# Antibody variants at a loop-rich site on a YdhG-like domain

A tyrosine on a loop of the target, a YdhG-like domain-containing protein, was the most distinctive residue of the site, contacted by both chains of an antibody Fv. All structures were predicted by computation, and all outcomes came from scoring their interfaces, not from measurement.

Target sequence: MTSQRIHDLLSDIRLTSETHFQLVSQLRALIQTTVPGATDEVKYGGFLFSADGVPFCGVFAYSAHVSLEFGHGAAMPDPHHVLQGSGKLRRHIKLSSVDDIAHQHVALYIPLALEAARRA

Starting Fv: VH: QITLKESGPTLVKPTQTLTLTCTVSGFLLDEYDINWIRQPPGKALEWLGVIRDDGFTNYNAAFMSRLTITKDNSKNQVVLTMNNMDPVDTATYYCARDIELGFNPGLDYWGQGTLVTVSS VL: DIQMTQSPSSLSASVGDRVTITCKASQDKSFEVAWYQQKPGKAPKLLIYDNSKRHTGVPDRFSGSGYGTDFTFTISSLQPEDIATYFCQQLRRMTSTFGQGTKLEIK

A model of the two together, with the target as the first chain:
Amino acid sequence: MTSQRIHDLLSDIRLTSETHFQLVSQLRALIQTTVPGATDEVKYGGFLFSADGVPFCGVFAYSAHVSLEFGHGAAMPDPHHVLQGSGKLRRHIKLSSVDDIAHQHVALYIPLALEAARRA
Amino acid sequence: QITLKESGPTLVKPTQTLTLTCTVSGFLLDEYDINWIRQPPGKALEWLGVIRDDGFTNYNAAFMSRLTITKDNSKNQVVLTMNNMDPVDTATYYCARDIELGFNPGLDYWGQGTLVTVSS
Amino acid sequence: DIQMTQSPSSLSASVGDRVTITCKASQDKSFEVAWYQQKPGKAPKLLIYDNSKRHTGVPDRFSGSGYGTDFTFTISSLQPEDIATYFCQQLRRMTSTFGQGTKLEIK
Repeated sequence: MTSQRIHDLLSDIRLTSETHFQLVSQLRALIQTTVPGATDEVKYGGFLFSADGVPFCGVFAYSAHVSLEFGHGAAMPDPHHVLQGSGKLRRHIKLSSVDDIAHQHVALYIPLALEAARRA
Repeated sequence: QITLKESGPTLVKPTQTLTLTCTVSGFLLDEYDINWIRQPPGKALEWLGVIRDDGFTNYNAAFMSRLTITKDNSKNQVVLTMNNMDPVDTATYYCARDIELGFNPGLDYWGQGTLVTVSS
Repeated sequence: DIQMTQSPSSLSASVGDRVTITCKASQDKSFEVAWYQQKPGKAPKLLIYDNSKRHTGVPDRFSGSGYGTDFTFTISSLQPEDIATYFCQQLRRMTSTFGQGTKLEIK
């Protein structure tokens, strides 16, 4: 069930955009490498990531970009000023190509998202 | 007490622009997502779009070319703008709040609705 | 695009009956379902979210189940105040589709 939903969502993304498929695939791999033992599930059309039952980020493919989303983003440090949004809780990073993963310093933000979610 | 209230009722002529204001009370717009939904007389509900706590927007593809949702957190107001109205757009329009911060599991509080009539 | 098809479109039942309404999605696109009650002239009221979770204050006679493309809403013992139209809603992140509704009447 969970594995089939992941496969089906990746297939749908690829049919719409090879670029978004590569982005999502690399983001998933980076999150799982950066947070060993992180689990993902498909819910509401995206990938939600948890560590020890604590959700800390999500990856969503939209028509024009991929969004890396942080439910506790307002509590994260933002040393590179790449977090977008003005809510009390959520922040996100918009990505349009694989190069944006490095350019937006995503690898730095993943552990910060986990720490913010654990403190909440 | 949580409330949402749509402005109106409104009569517009074909090709005119509709503007509806949803005024909220009992919760903060920087903590919750607001959705717009409409219901033509005697017909099913149609989801139009959402504005998130962080200001990120997404629209139903059928309406996205003529639909804009904006908000002012300090005024507790969310504004729907829909260009080029047509008689088929005649409906009751609702604003509604999501139940869960960060993700959209369901719409727990709705405005009373406002009738929009599009007629020569 | 996901179509949500409700069955039946209308039904009549007696007080105390078990009522079942189904909602079928055209594809499994990794969404969850919510169920709403709408009385004439009123806004919808959330009953069930996340396929099976009862919203606060909703009586135990209301339940939901399902996964993938097949979703079921049940009233275990119909009450007179349950006369309404019922809608399912599929939820994808920041997109949504409603079923066409099921009108429930008391015999």

The prefixes H: and L: mark the antibody's heavy and light chains, each numbered sequentially. Target residues, such as that tyrosine, Tyr44, have no prefix. Each step was compared with the reference, the best design up to that point.

## Arg90 and the target's helix

Step 1 changed H:aspartate 33 to lysine. The aspartate had formed a salt bridge with Arg90. Applied to the starting design, the mutation was predicted to disfavor binding and was dropped. The lysine placed a positive charge near Arg90, probably turning attraction into repulsion.

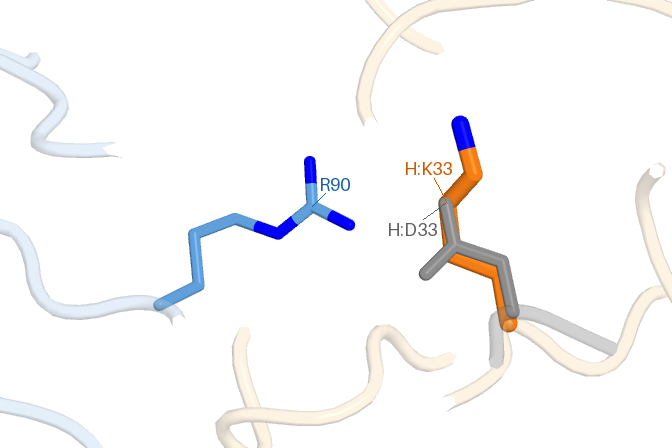
H:aspartate 33 to lysine beside Arg90, with the old side chain in gray, the new one in orange and the target in blue. Throughout, dashed lines are the polar contacts of just the one model drawn; the discussion ignores those that don't recur across predictions.

Step 2 changed L:serine 30 to tyrosine. The serine had touched Val42 and made backbone hydrogen bonds with Tyr44 and Gly45. Against the reference, the mutation won on predicted binding and was carried forward. Tyrosine kept those contacts, lay against Asp8, Leu9 and Asp12 of the helix, and hydrogen-bonded to Asp12 and the backbone of the other two. Its ring probably covered surface beyond the reach of serine.

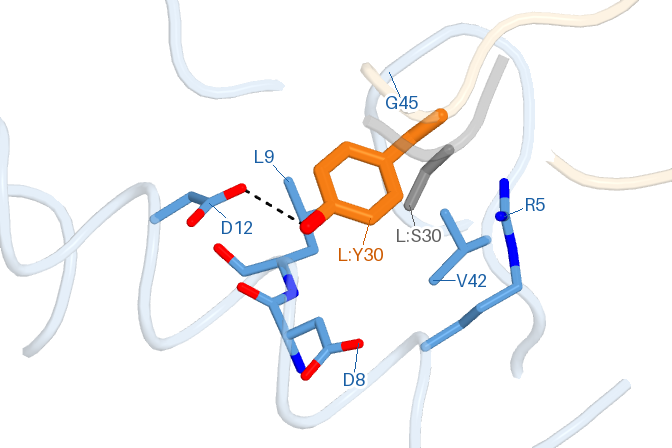
L:serine 30 to tyrosine among Asp8, Leu9, Asp12 and Val42.

## Around Tyr44 and Glu69

Step 3 changed L:glutamate 32 to proline and L:arginine 93 to lysine. The glutamate had rested against Lys43 and Tyr44. The arginine had touched Phe60 and Tyr62, paired with Glu69 and made a backbone hydrogen bond with Tyr44. With both mutations, the complex was expected to form less readily, and the reference stood. Lysine kept the salt bridge and aromatic contacts but lost the backbone bond, while proline touched only Tyr44. A poorer fit around that loop was plausible, though either mutation could have been responsible.

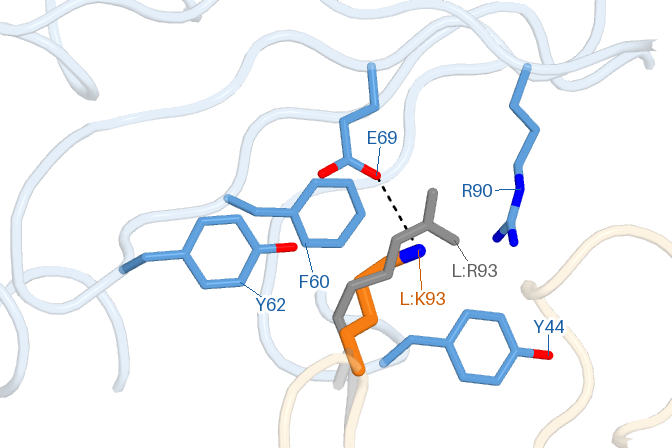
L:arginine 93 to lysine with Tyr44, Phe60, Tyr62 and Glu69.

Step 4 changed L:aspartate 28 to leucine and L:arginine 92 to lysine. The aspartate had paired with Arg5, and the arginine had leaned on Tyr44. The pair was computed to be binding-neutral and was not kept. Leucine found no lasting partner, whereas lysine touched Tyr44 and Gly45. The Arg5 salt bridge appeared either dispensable or offset by other contacts.

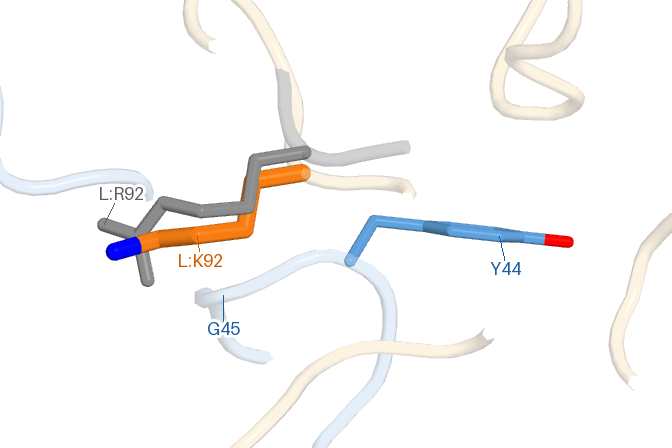
L:arginine 92 to lysine beside Tyr44 and Gly45.

Step 5 changed H:arginine 52 to glutamine. The arginine had formed a salt bridge with Glu69 while lying near the like-charged Arg90. Against the reference, the mutation lost on predicted binding and was discarded. Glutamine made no persistent target contact, suggesting that attraction to Glu69 had outweighed repulsion from Arg90 in this design.

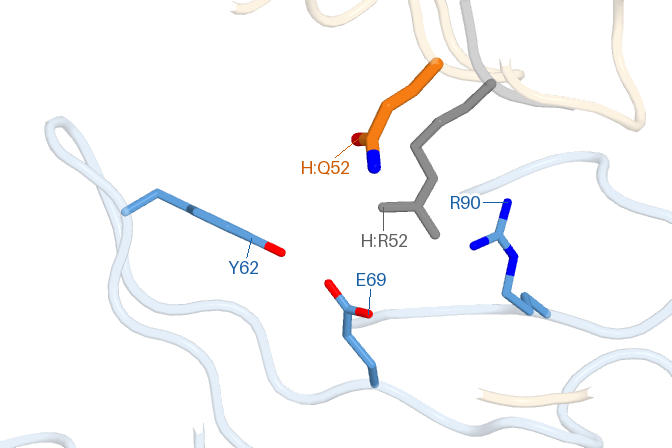
H:arginine 52 to glutamine with Tyr62, Glu69 and Arg90.

Step 6 changed the same H:arginine 52 to lysine, along with H:proline 105 to tyrosine. The proline had touched Tyr44. The complex was expected to form about as readily as before, so neither mutation was retained. Lysine did not hold Glu69 despite its charge, while tyrosine reached both Tyr44 and Arg90. A loss at one position may have cancelled a gain at the other.

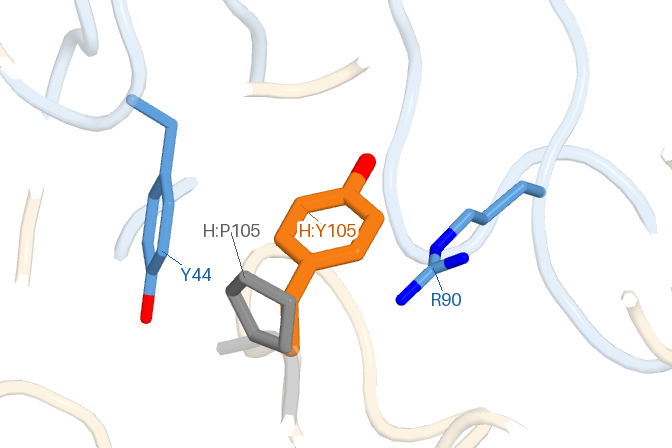
H:proline 105 to tyrosine with Tyr44 and Arg90.

## The strand surface and its flanking loops

Step 7 changed H:phenylalanine 103 to lysine and L:aspartate 50 to glutamine. The phenylalanine had nestled against Leu48, Cys57, Gly58, Phe60, Glu69 and Gly71. The aspartate had paired with Lys43 and hydrogen-bonded to Tyr44. Applied to the reference, the mutations were predicted to disfavor binding strongly and were rejected. Neither new residue stayed in contact with the target. Lysine was probably a poor substitute for a ring on this largely nonpolar patch, but its cost could not be separated from that of losing the aspartate.

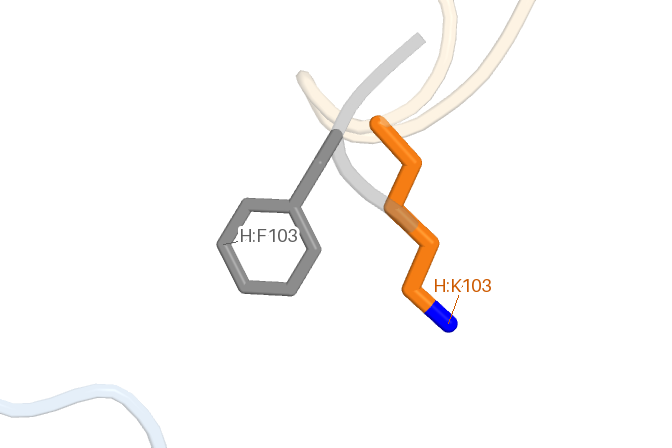
H:phenylalanine 103 to lysine, with the old binder superimposed on the new pose and no target residue drawn.

Step 8 changed H:aspartate 30 to lysine and H:proline 105 to tyrosine. The aspartate had shared a backbone hydrogen bond with Lys88, and the proline had touched Tyr44. The pair won on predicted binding by a large margin and gave the new reference. H:Lys30 bonded to Ser86 through its backbone, and H:Tyr105 again spanned Tyr44 and Arg90. H:Glu31 and H:Asp53 gained contacts along Ser86 to Lys88, although H:Asp33 and H:Asp53 lost their salt bridges to Arg90. Both the added ring and the new fit along the loop may have contributed.

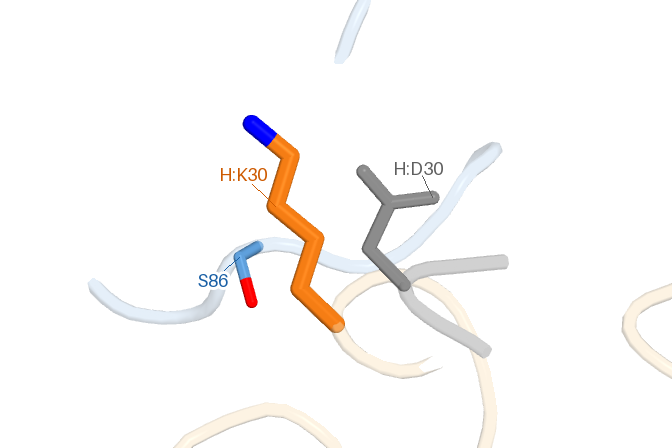
H:aspartate 30 to lysine beside Ser86.

Step 9 changed H:lysine 30 to glycine, removing the side chain from a residue whose backbone had bonded to Ser86. The complex was expected to form about as readily, and lysine stayed. Glycine made the same bond, so the gain in step 8 probably owed little to the lysine side chain.

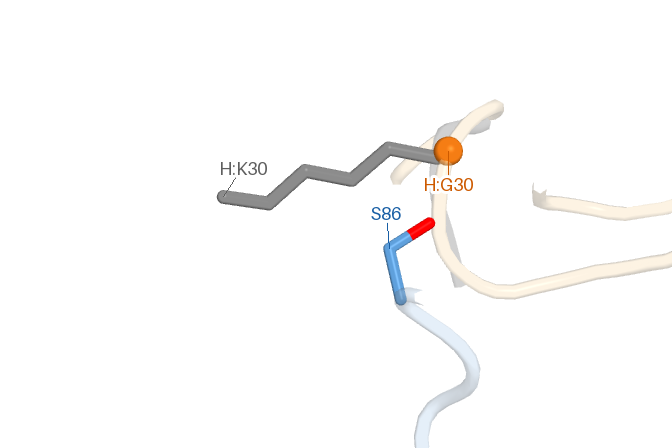
H:lysine 30 to glycine beside Ser86.

Step 10 changed L:phenylalanine 31 to aspartate and L:aspartate 50 to tryptophan. The phenylalanine had only grazed Arg5 and Tyr44, whereas L:Asp50 had bonded to Lys43 and Tyr44. Together the mutations strongly disfavored modelled binding and were dropped. L:Asp31 merely brushed Arg5, and tryptophan lay against Tyr44 without either polar bond. L:Arg93 also lost its contacts with Tyr44, Phe60 and Tyr62. The bulky ring may have disturbed the light chain's fit, although neither mutation was tested alone.

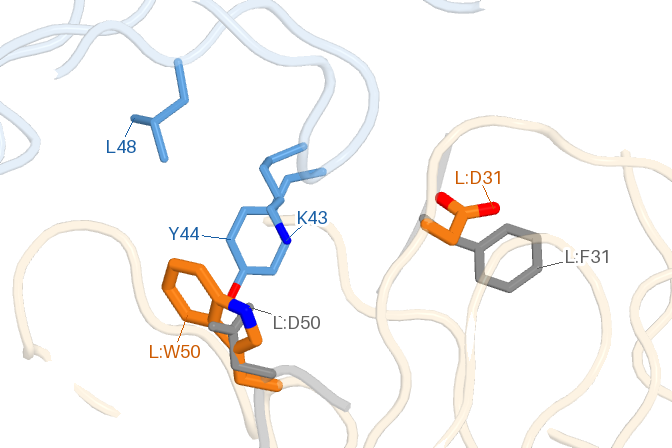
L:phenylalanine 31 to aspartate and L:aspartate 50 to tryptophan with Lys43, Tyr44 and Leu48.

## Tyr62 and the Ser86 loop

Step 11 changed H:asparagine 58 to leucine and L:methionine 94 to aspartate. The asparagine had lacked a regular target partner, and the methionine had touched Tyr62. Against the reference, the pair won on predicted binding and was carried forward. Both new residues met Tyr62, and H:Arg52 now lay against it and hydrogen-bonded to it. Fuller enclosure of this ring, with nonpolar contact from leucine, probably helped, but each mutation's share remained unknown.

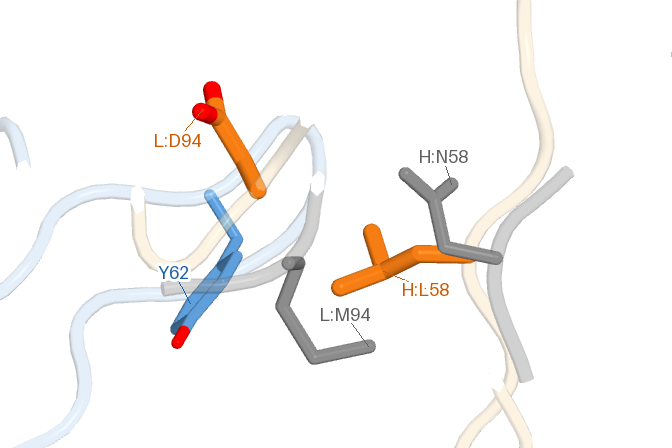
H:asparagine 58 to leucine and L:methionine 94 to aspartate around Tyr62.

Step 12 changed H:aspartate 53 to glutamate. The aspartate had touched Ser86 and Gly87 and hydrogen-bonded to their backbone. With the longer acid, the complex was expected to form about as readily, and the reference was unchanged. Glutamate touched both residues without those hydrogen bonds, suggesting that they were not essential.

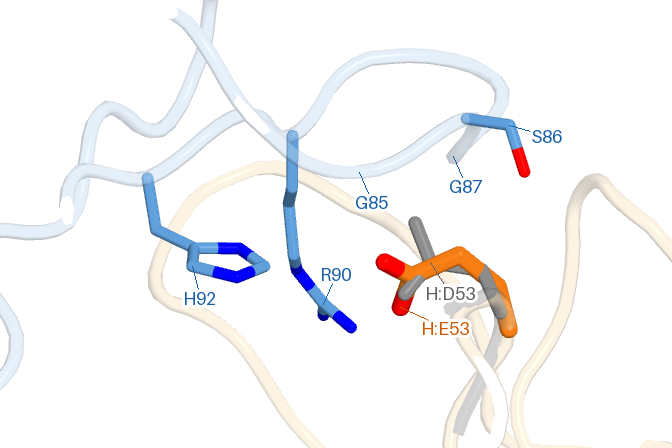
H:aspartate 53 to glutamate near Ser86, Gly87, Arg90 and His92.

## The helix face and the Arg90 loop

Step 13 changed L:tyrosine 30 to histidine and L:aspartate 50 to asparagine. The tyrosine had covered Asp8, Leu9 and Val42 and hydrogen-bonded to Asp12, while the aspartate had held Lys43 and Tyr44. The pair was predicted to be binding-neutral and was not adopted. Histidine touched Arg5, Leu9 and Val42 and kept the backbone bonds to Tyr44 and Gly45, and asparagine hydrogen-bonded to Lys43. Another ring and a short polar side chain apparently sufficed.

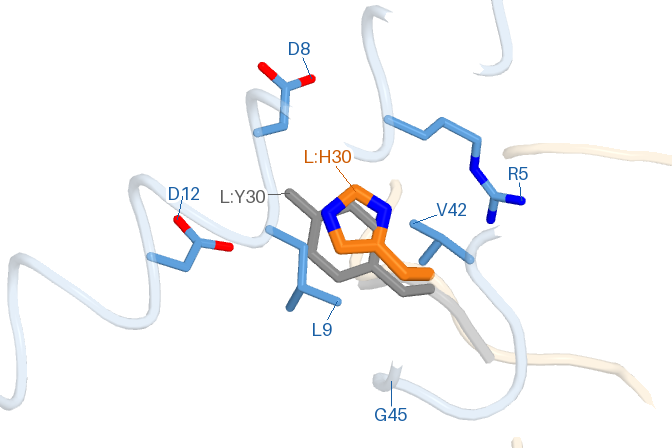
L:tyrosine 30 to histidine among Arg5, Leu9, Asp12 and Val42.

Step 14 changed H:asparagine 104 to glutamate and L:tyrosine 30 to phenylalanine. The asparagine's backbone had bonded to Arg90, and the tyrosine had lain along the helix. The variant tied with the reference on computed binding and was set aside. Glutamate preserved the backbone bond, while phenylalanine touched Arg5, Asp8, Leu9 and Val42 without bonding to Asp12. The ring of L:Tyr30 therefore seemed more important than its hydroxyl.

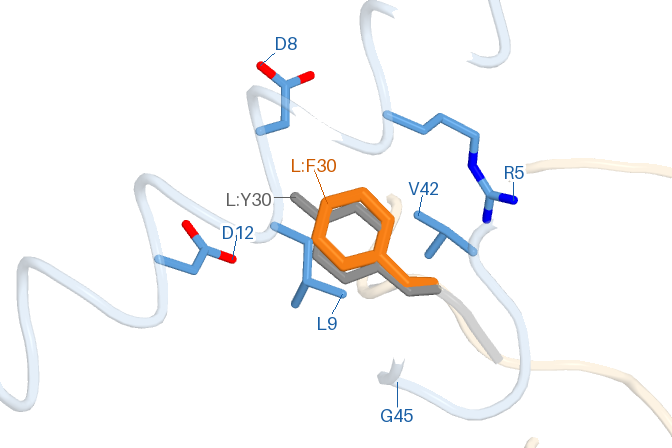
L:tyrosine 30 to phenylalanine among Arg5, Asp8, Leu9, Asp12 and Val42.

Step 15 changed H:glycine 102 to glutamine. The glycine's backbone had hydrogen-bonded to Arg90. The complex was expected to form about as readily, so glycine remained. Glutamine instead touched Gly71 and His72 and hydrogen-bonded to the latter. These gains may have balanced the loss of the Arg90 bond and of the salt bridge between H:Arg52 and Glu69.

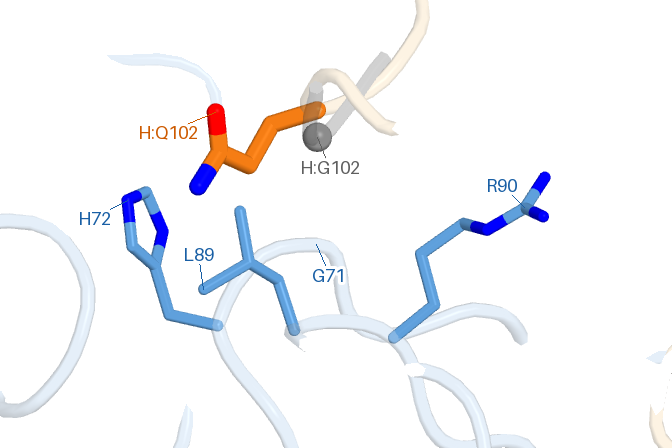
H:glycine 102 to glutamine with Gly71, His72, Leu89 and Arg90.

Step 16 changed H:asparagine 104 to serine and H:tyrosine 105 to proline. The asparagine's backbone had bonded to Arg90, and the tyrosine had spanned Tyr44 and Arg90. Applied to the reference, the pair was predicted to disfavor binding and was discarded. Serine hydrogen-bonded to Tyr44 and proline touched it, but neither reached Arg90, which also lost its salt bridge with H:Asp98. Together with steps 6 and 8, this suggested a role for H:Tyr105, although that position was never varied alone.

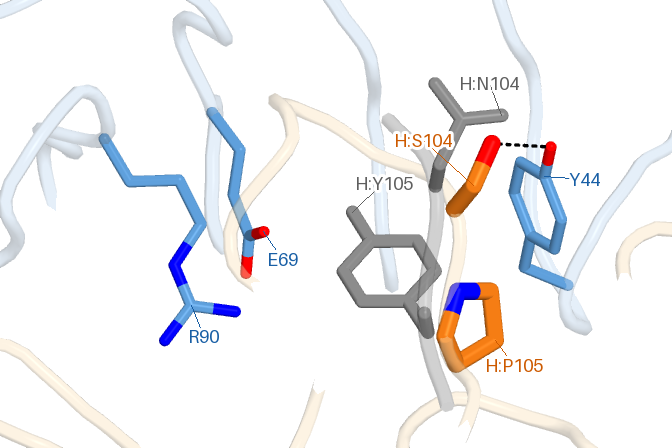
H:asparagine 104 to serine and H:tyrosine 105 to proline with Tyr44, Glu69 and Arg90.

## The whole interface

The best design was the variant from step 11, which carried H:Lys30, H:Leu58, H:Tyr105, L:Tyr30 and L:Asp94. It ranked far above the start in predicted binding, and its interface was modelled with confidence.

Final Fv: VH: QITLKESGPTLVKPTQTLTLTCTVSGFLLKEYDINWIRQPPGKALEWLGVIRDDGFTLYNAAFMSRLTITKDNSKNQVVLTMNNMDPVDTATYYCARDIELGFNYGLDYWGQGTLVTVSS VL: DIQMTQSPSSLSASVGDRVTITCKASQDKYFEVAWYQQKPGKAPKLLIYDNSKRHTGVPDRFSGSGYGTDFTFTISSLQPEDIATYFCQQLRRDTSTFGQGTKLEIK

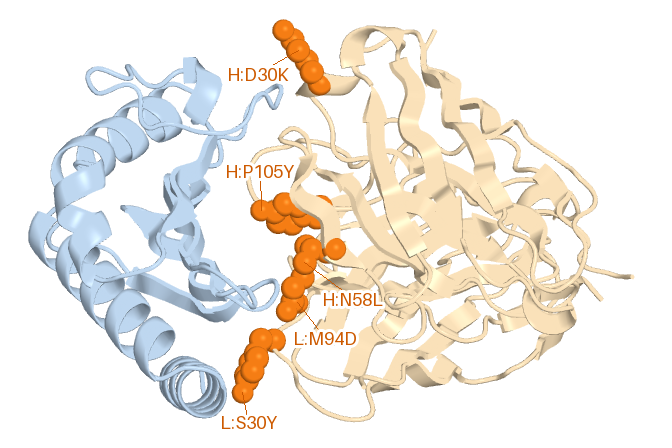
The final complex, with the target in pale blue, the binder in pale orange and the side chains that differ from the start as orange spheres.

The predictions favored rings at three places. At L:30, tyrosine outranked serine against the helix and Val42, and phenylalanine or histidine was tolerated. H:Phe103 on the strand surface and H:Tyr105 across Tyr44 and Arg90 were also favored, though only on the evidence of paired mutations. Around Tyr62, H:Leu58 and L:Asp94 were preferred as a pair.

Among polar positions, the predictions favored arginine at H:52 near Glu69 and Tyr62, and were consistent with a short partner for Lys43, aspartate or asparagine, at L:50. H:Asp98 and H:Glu100 paired with Arg90 but were never varied, whereas H:30, H:53 and H:102 each tolerated a substitution. The changes to avoid were a positive charge at H:33 beside Arg90, glutamine at H:52, and combinations that removed the H:Phe103 or H:Tyr105 ring or cost L:93 its backbone bond with Tyr44.